# Side-chain replacements in a minibinder against a Frankiaceae TetR protein

A tryptophan in a loop, flanked by helices carrying both acidic and nonpolar side chains, marked the binding site on the regulatory protein TetR from Frankiaceae. A 91-residue minibinder faced this site with its first two helices and a loop.

Target sequence: MAVDLPPGPGGVDAAQSAERQRTRTRLLRAARIIFERDGFRRSRVTDIAHLGGLAHGGFYRYFDSKETVFLEVAEAAVDRLGTPLDGVAFDSDPLEDLPDRMRASIRRYLRSYQDGARILGVIRETGPKNDQLCGLWRDPWRPDVVRHVEAIRQLQVRGLIETRVSPQVIVFALIGMVERFADRWLVDGAITCDLDVAVEQLARLSLQALRIPDRAA

Starting binder: GEKTKFEKRFLRNVKRSMLKVVKGQGTLAELREFFRALMRFIANYGMGITQERALELEEEAAREAAKRAPTEELARALYAVVEETKAEVRA

Modelled complex:
């Protein structure tokens, strides 16, 4: 009968789990670099493993496939990007600062879009063939979207903004407007624009659509 | 039987929010706030899903996320969020 010696409390099992997670994180970081360099189709699992510090075949101890790791990289990129409305805090006082919060939120978003333009371009190029990728930006029940819709609804109940638009419609429309402009400018390269001009103009359109006074203008 | 495309995505998204709490990347308070807002969203705007069906999927998400919880206390807390949400919808 073999002696079964348990590890010390919280020691070996926690350390092994932490090391596995650190390696998995290195592979995700490596995968993003390789996808940005080569695109999804041409990228090689062996290149990802090598950059992540693993021997041949080590990748498959952590991920089932190149597609699985790509979906996780894509989800992380979209989560970090957030929405152009994340910093607006529609439910925060004072409301007179809301136009400045809108400008700041759009600026943060456009800068983040620019920083992630390479991976976002790979995601967009790959997305038509994958339902989960197509849904990353479009799910109406994402926590950030749901929060924005509820906050807009509350401002309408208080009579503080335009009341003749559906909160769901206006939130999706404003997010879509900024996101599509950012993609055409920063990923596609079809449009050339100055960052300050883009922030000013997109904020103006957003505030006008909501009928929020902008006394600082 | 079979889940619709919307129901599959709904389940995935609520499970992801619960798993963030399991991983220490979110709080139970944030999860409660999200579920409250989500049920109001469904009541006000629809989505091809009823509040009752959404609650069934939230229960399923809780069962799946609880398997990954590091403690029984956290597993019970995930179920409690769903029960609280049910009570509020049905009140």
């Amino acid at each position: 009968m073999a002696v079964d010696l348990p590890p010390g409390p919280g020691g070996v099992d926690a350390a092994q789990s932490a090391e596995r997670q650190r390696t998995r994180t290195r592979l995700l970081r490596a995968a993003r670099i390789i996808f940005e360099r080569d695109g999804f189709r041409r990228s090689r699992v062996t290149d990802i493993a090598h950059l992540g510090g693993l021997a041949h075949g080590g990748f498959y101890r952590y991920f089932d496939s190149k597609e699985t790791v790509f979906l996780e990289v894509a989800e992380a990129a979209v989560d970090r990007l957030g929405t152009p409305l994340d910093g607006v805090a529609f439910d925060s006082d004072p409301l007179e600062d809301l136009p400045d919060r809108m400008r700041a939120s759009i600026r943060r978003y456009l800068r983040s879009y620019q920083d992630g333009a390479r991976i976002l371009g790979v995601i967009r190029e790959t997305g038509p063939k994958n339902d989960q990728l197509c849904g990353l930006w479009r799910d109406p029940w994402r926590p950030d979207v749901v929060r924005h819709v509820e906050a807009i609804r509350q401002l309408q109940v208080r009579g503080l903004i335009e009341t003749r638009v559906s909160p769901q419609v206006i939130v999706f429309a404003l997010i879509g407007m900024v996101e599509r402009f950012a993609d055409r400018w920063l990923v596609d390269g079809a449009i050339t624009c100055d960052l300050d001009v883009a922030v000013e103009q997109l904020a103006r359109l957003s505030l006008q659509a909501l009928r929020i006074p902008d006394r600082a203008a | 039987g079979e889940k619709t495309k919307f129901e599959k995505r709904f389940l995935r998204n609520v499970k992801r929010s619960m798993l963030k709490v399991v991983k220490g990347q979110g709080t139970l308070a944030e999860l409660r706030e999200f579920f409250r807002a989500l049920m109001r969203f469904i009541a006000n705007y629809g989505m091809g899903i009823t509040q009752e069906r959404a609650l069934e999927l939230e229960e399923e998400a809780a069962r799946e996320a609880a398997k990954r919880a590091p403690t029984e206390e956290l597993a019970r807390a995930l179920y409690a969020v769903v029960e609280e949400t049910k009570a509020e919808v049905r009140a």

All structures and outcomes described here came from computation, and none from experiment. Each candidate was made from, and compared with, the best design so far, called the reference.

## Candidate 1: F10Q

F10, in the binder's first helix, rested against that tryptophan, target W141. Glutamine was predicted to be harmful, and the starting design remained the reference. The new side chain could not be placed reliably, so it was only a guess that a polar amide suited the tryptophan ring poorly.

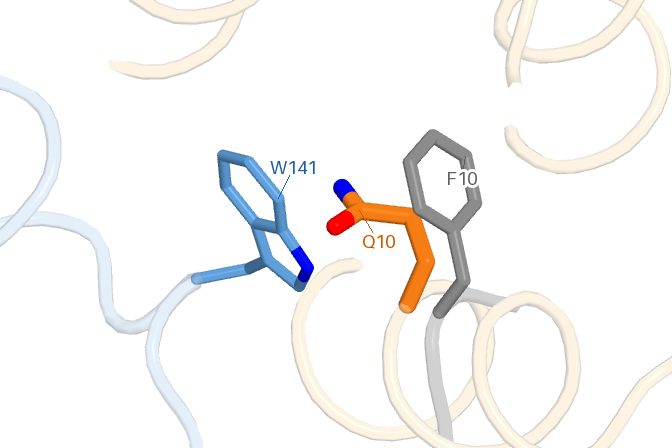
F10Q beside target W141, with the old side chain in gray, the new one in orange and target residues in blue. These views use one predicted model apiece and draw its polar contacts as dashes; a bond that most other predictions lack is treated as absent in the text.

## Candidate 2: A37L

A37, in the binder's second helix, only grazed target V146. With leucine, predicted affinity was higher, and this candidate became the reference. L37 lay against target E150, while binder F34 gained contact with target R142 and binder R9 lost its packing on target W141. The longer side chain probably filled space that alanine left empty, since even a glutamate offers carbon atoms to pack against.

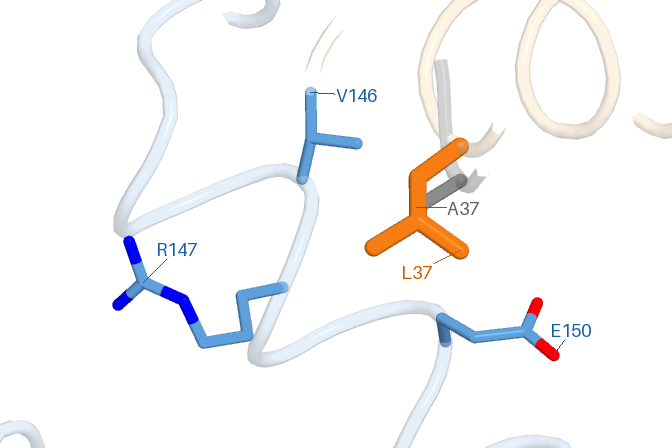
A37L with target V146, R147 and E150.

## Candidate 3: R12Y

In the reference, R12 of the binder's first helix leaned on target Q132. Tyrosine was favored by the calculation and was carried forward. It touched target L71, Q132 and L136 and hydrogen-bonded to target E75, while binder L37 picked up target V146. Tyrosine seemed to match this mixed surface, with a ring for the leucines and a hydroxyl for the carboxylate.

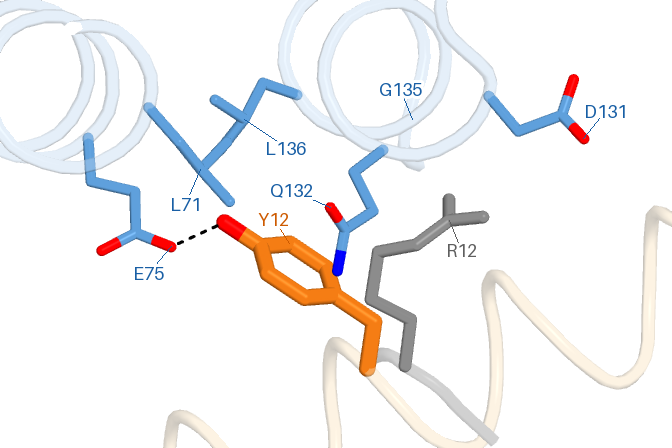
R12Y among target L71, E75, Q132 and L136.

## Candidate 4: N13Y

The neighboring binder residue, N13, hydrogen-bonded to target D139 and touched target W141. The tyrosine variant was predicted to bind more weakly and was dropped. Y13 hydrogen-bonded to the target backbone at G135 and L136 and lay against D139 and R142, but gave up both original interactions. Binder R9, F34 and L37 also lost contacts, suggesting that the bulky ring disturbed the surrounding fit.

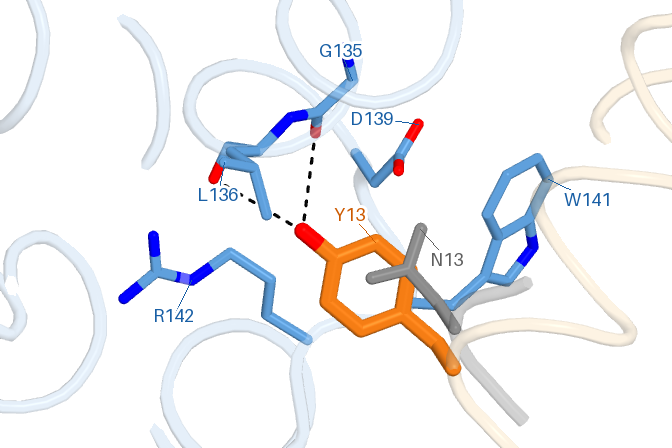
N13Y with target G135, L136, D139, W141 and R142.

## Candidate 5: K20L

K20, further along the binder's first helix, formed a salt bridge with target D79. Predicted affinity was far lower with leucine, so lysine stayed. L20 found no lasting partner, and binder Y12, F34 and L37 lost contact with target L71, R142 and V146, respectively. The charge pair probably anchored this end of the helix, which a shorter, neutral side chain could not do.

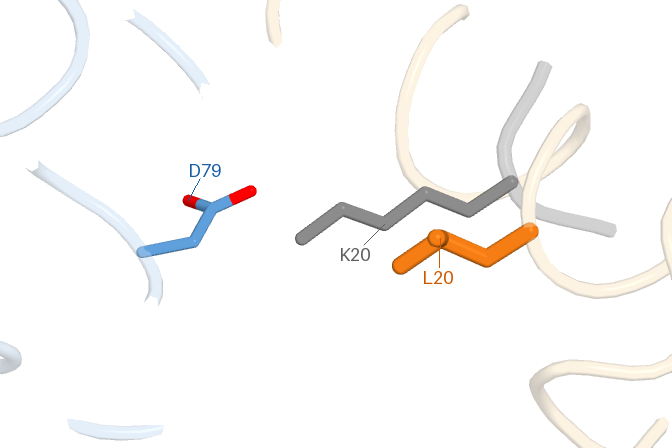
K20L and target D79.

## Candidate 6: Y12L

Binder Y12 touched target L71, Q132 and L136 and hydrogen-bonded to E75. Leucine was disfavored by the calculation, and tyrosine was retained. L12 merely brushed target Q132, and among other shifts binder R16 lost its packing on target E75 and its salt bridge to D79. Hydrophobicity alone apparently could not substitute for tyrosine's reach and hydroxyl.

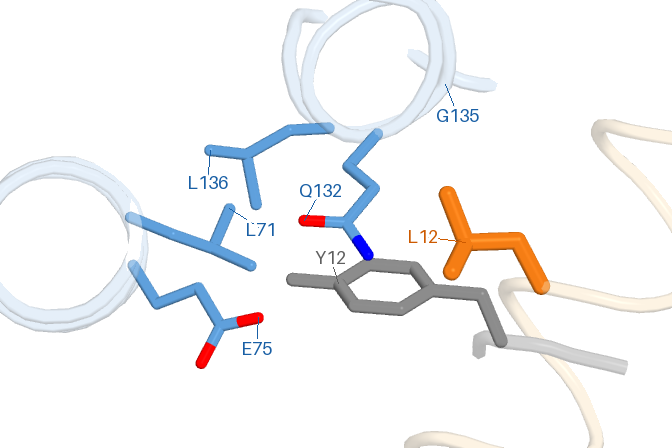
Y12L with target L71, E75, Q132, G135 and L136.

## Candidate 7: R40H

R40, in the binder's second helix, made a salt bridge with target E150 but also sat near the positive charge of target R153. Histidine was expected to hurt and was not kept. It scarcely reached either residue, although binder I42 and M47 gained contacts with target W141 and Q168, respectively. The salt bridge was likely worth more than any relief from repulsion.

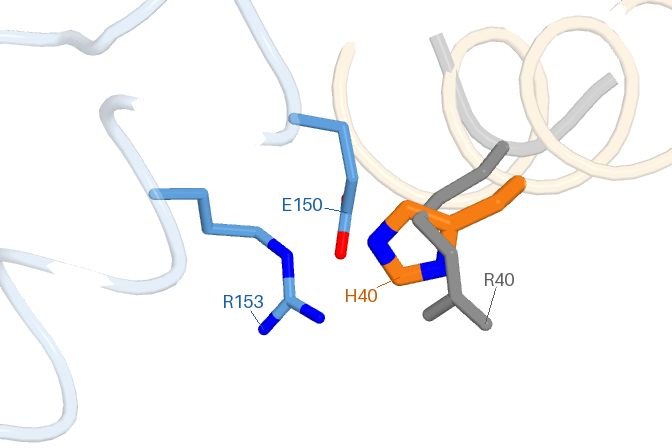
R40H near target E150 and R153.

## Candidate 8: K5A

K5, early in the binder's first helix, lay against target D131. Alanine was predicted to be harmless but offered no gain, so the reference stood. A5 kept only a faint contact with that aspartate, which suggested that this lysine contributed little.

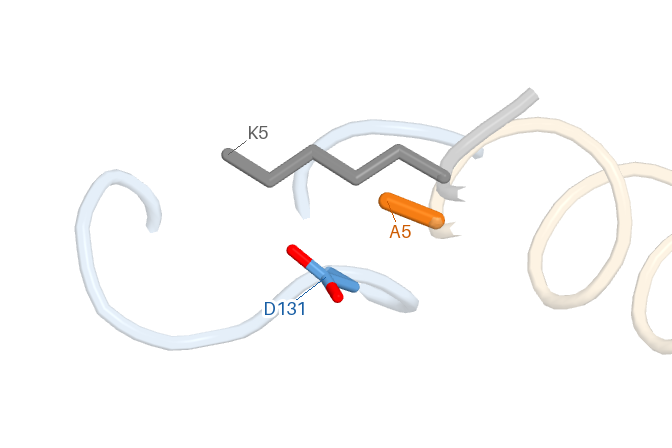
K5A and target D131.

## Candidate 9: F10M

By this point, binder F10 made only glancing contact with target W141. Methionine left predicted affinity about the same, and phenylalanine stayed. M10 did settle against the tryptophan. Taken with the glutamine result, this implied that nonpolar character mattered more here than an aromatic ring.

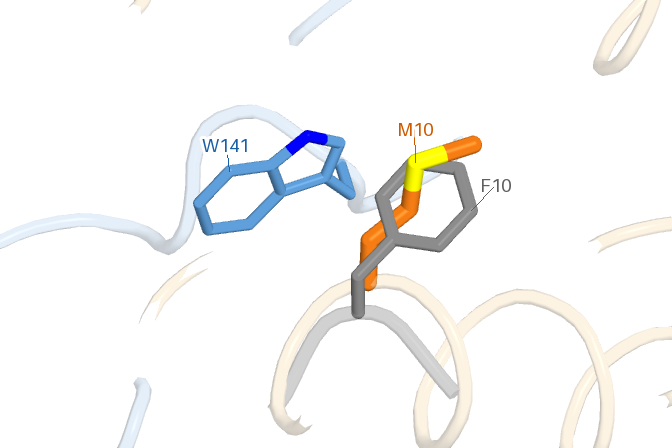
F10M beside target W141.

## Candidate 10: Y45F

Y45, late in the binder's second helix, covered target V149, P167 and Q168. Removing its hydroxyl was predicted to be harmful, and the reference was unchanged. F45 still met target P167 and Q168 but no longer V149. No hydrogen bond had been seen for this tyrosine, so its advantage may have been extra reach.

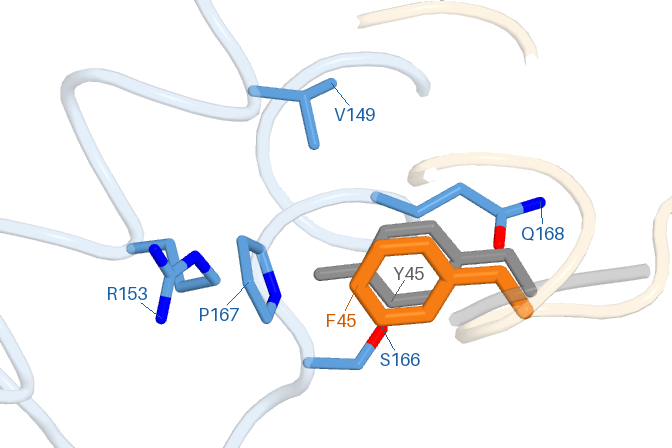
Y45F with target V149, R153, S166, P167 and Q168.

## Candidate 11: F41V

F41, in the same binder helix, sat against target V146, V149 and Q168. Valine was neutral in the calculation and was not adopted. Of those partners it kept only V149. Binder N13 and L37 also lost packing, while binder K8 gained a salt bridge to target D131. The large ring appeared dispensable, though the new charge pair may have offset some loss.

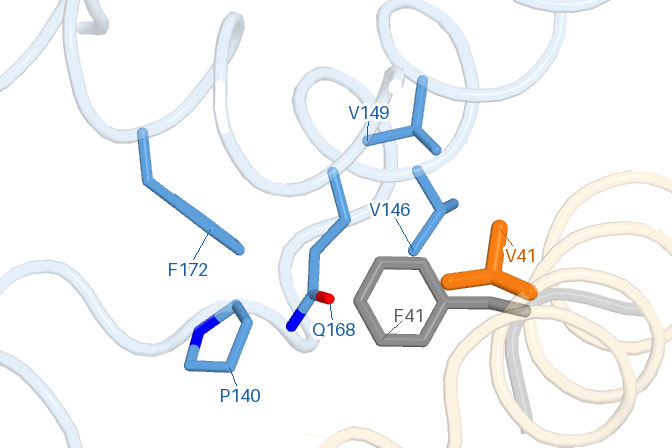
F41V with target P140, V146, V149, Q168 and F172.

## Candidate 12: E33Q

E33, in the binder's second helix, was just within reach of target R147. Predicted affinity was lower with glutamine, so glutamate remained. Q33 had no persistent contact with the target. So small a change in contacts did not explain the result, although longer-range attraction to the arginine may have been lost.

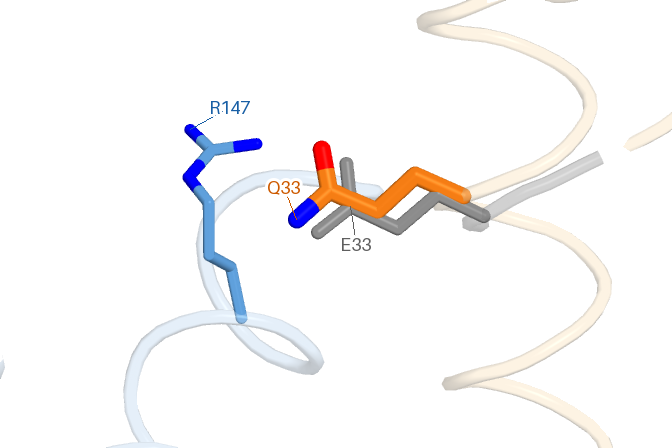
E33Q and target R147.

## Candidate 13: F41M

Binder F41 still rested on target V146, V149 and Q168. The methionine variant was predicted to bind more tightly and became the reference. M41 kept target V146 and V149. In the binder's loop, M47 traded target W141 for Q168 and F172, and binder N13 also lost its packing on that tryptophan. Longer than valine and more flexible than phenylalanine, methionine may have covered the patch while letting its neighbors adjust.

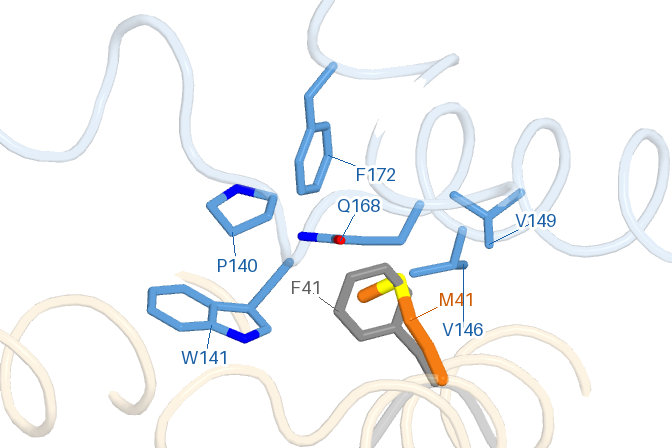
F41M among target W141, V146, V149, Q168 and F172.

## Candidate 14: F34Q

F34, in the binder's second helix, spanned target W141, R142, P143 and V146. Glutamine was strongly disfavored by the calculation and was discarded. It held on to target P143 alone. Binder R40 lost packing on target E150, and binder M47 shifted from target F172 back to W141. A polar amide was probably a poor cover for this largely nonpolar stretch.

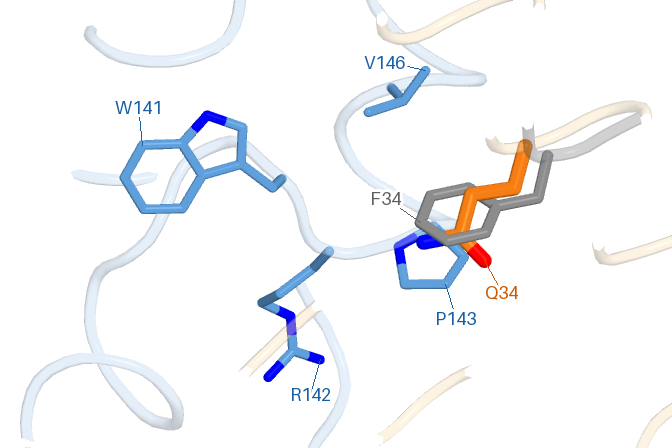
F34Q with target W141, R142, P143 and V146.

## Candidate 15: F6T

F6, in the binder's first helix, pressed against target W141. Threonine was predicted to be helpful and was kept. T6 still touched the tryptophan, while binder R9 gained packing on target C134, and binder Y12 on target G135 and L136. Binder K5, F34 and M47 lost contacts. These mixed changes gave no clear explanation, though a smaller side chain may have let the helix seat better.

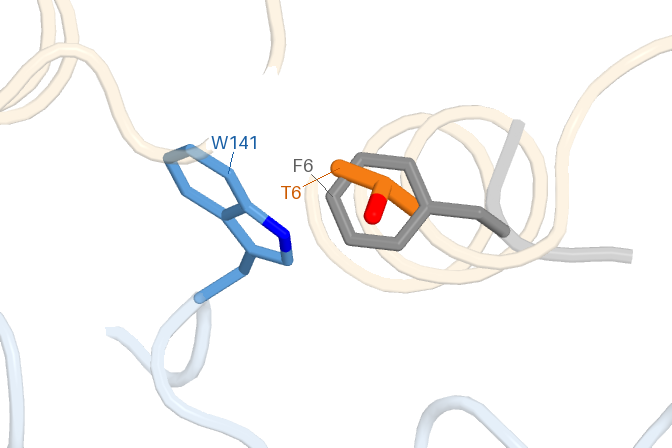
F6T beside target W141.

## The resulting design: F6T/R12Y/A37L/F41M

Candidate 15 was the best overall. The calculation favored it far above the starting design, and its interface was predicted with confidence.

Final binder: GEKTKTEKRFLYNVKRSMLKVVKGQGTLAELREFFRLLMRMIANYGMGITQERALELEEEAAREAAKRAPTEELARALYAVVEETKAEVRA

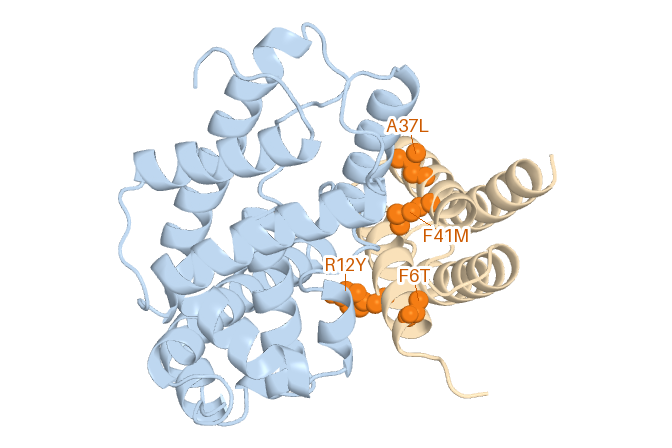
The whole final complex, with the target in pale blue, the binder in pale orange and the side chains of F6T/R12Y/A37L/F41M as orange spheres.

## What this target wanted from a binder

The predictions favored surrounding target W141 with mostly nonpolar surface, supplied in the end by binder T6, F10, N13, L38, M41, I42, M47 and I49. Threonine was preferred to phenylalanine at position 6, and position 10 accepted phenylalanine or methionine. Along the target surface from P143 to Q168, the preferred binder residues were phenylalanine at 34, leucine at 37, flexible methionine at 41 and tyrosine at 45.

The target's acidic residues called for specific partners in the models: hydrogen bonds from binder Y12 to target E75 and from binder N13 to target D139, and salt bridges from binder K20 to target D79 and from binder R40 to target E150. Binder R16 also paired with target E75 and D79 but was never varied, while binder K5 appeared expendable.

The predictions argued most strongly against trading the charge at binder position 20 for leucine, or the ring at 34 for glutamine. They also disfavored glutamine at 10 or 33, leucine at 12, a bulky ring at 13, histidine at 40 and loss of the hydroxyl at 45.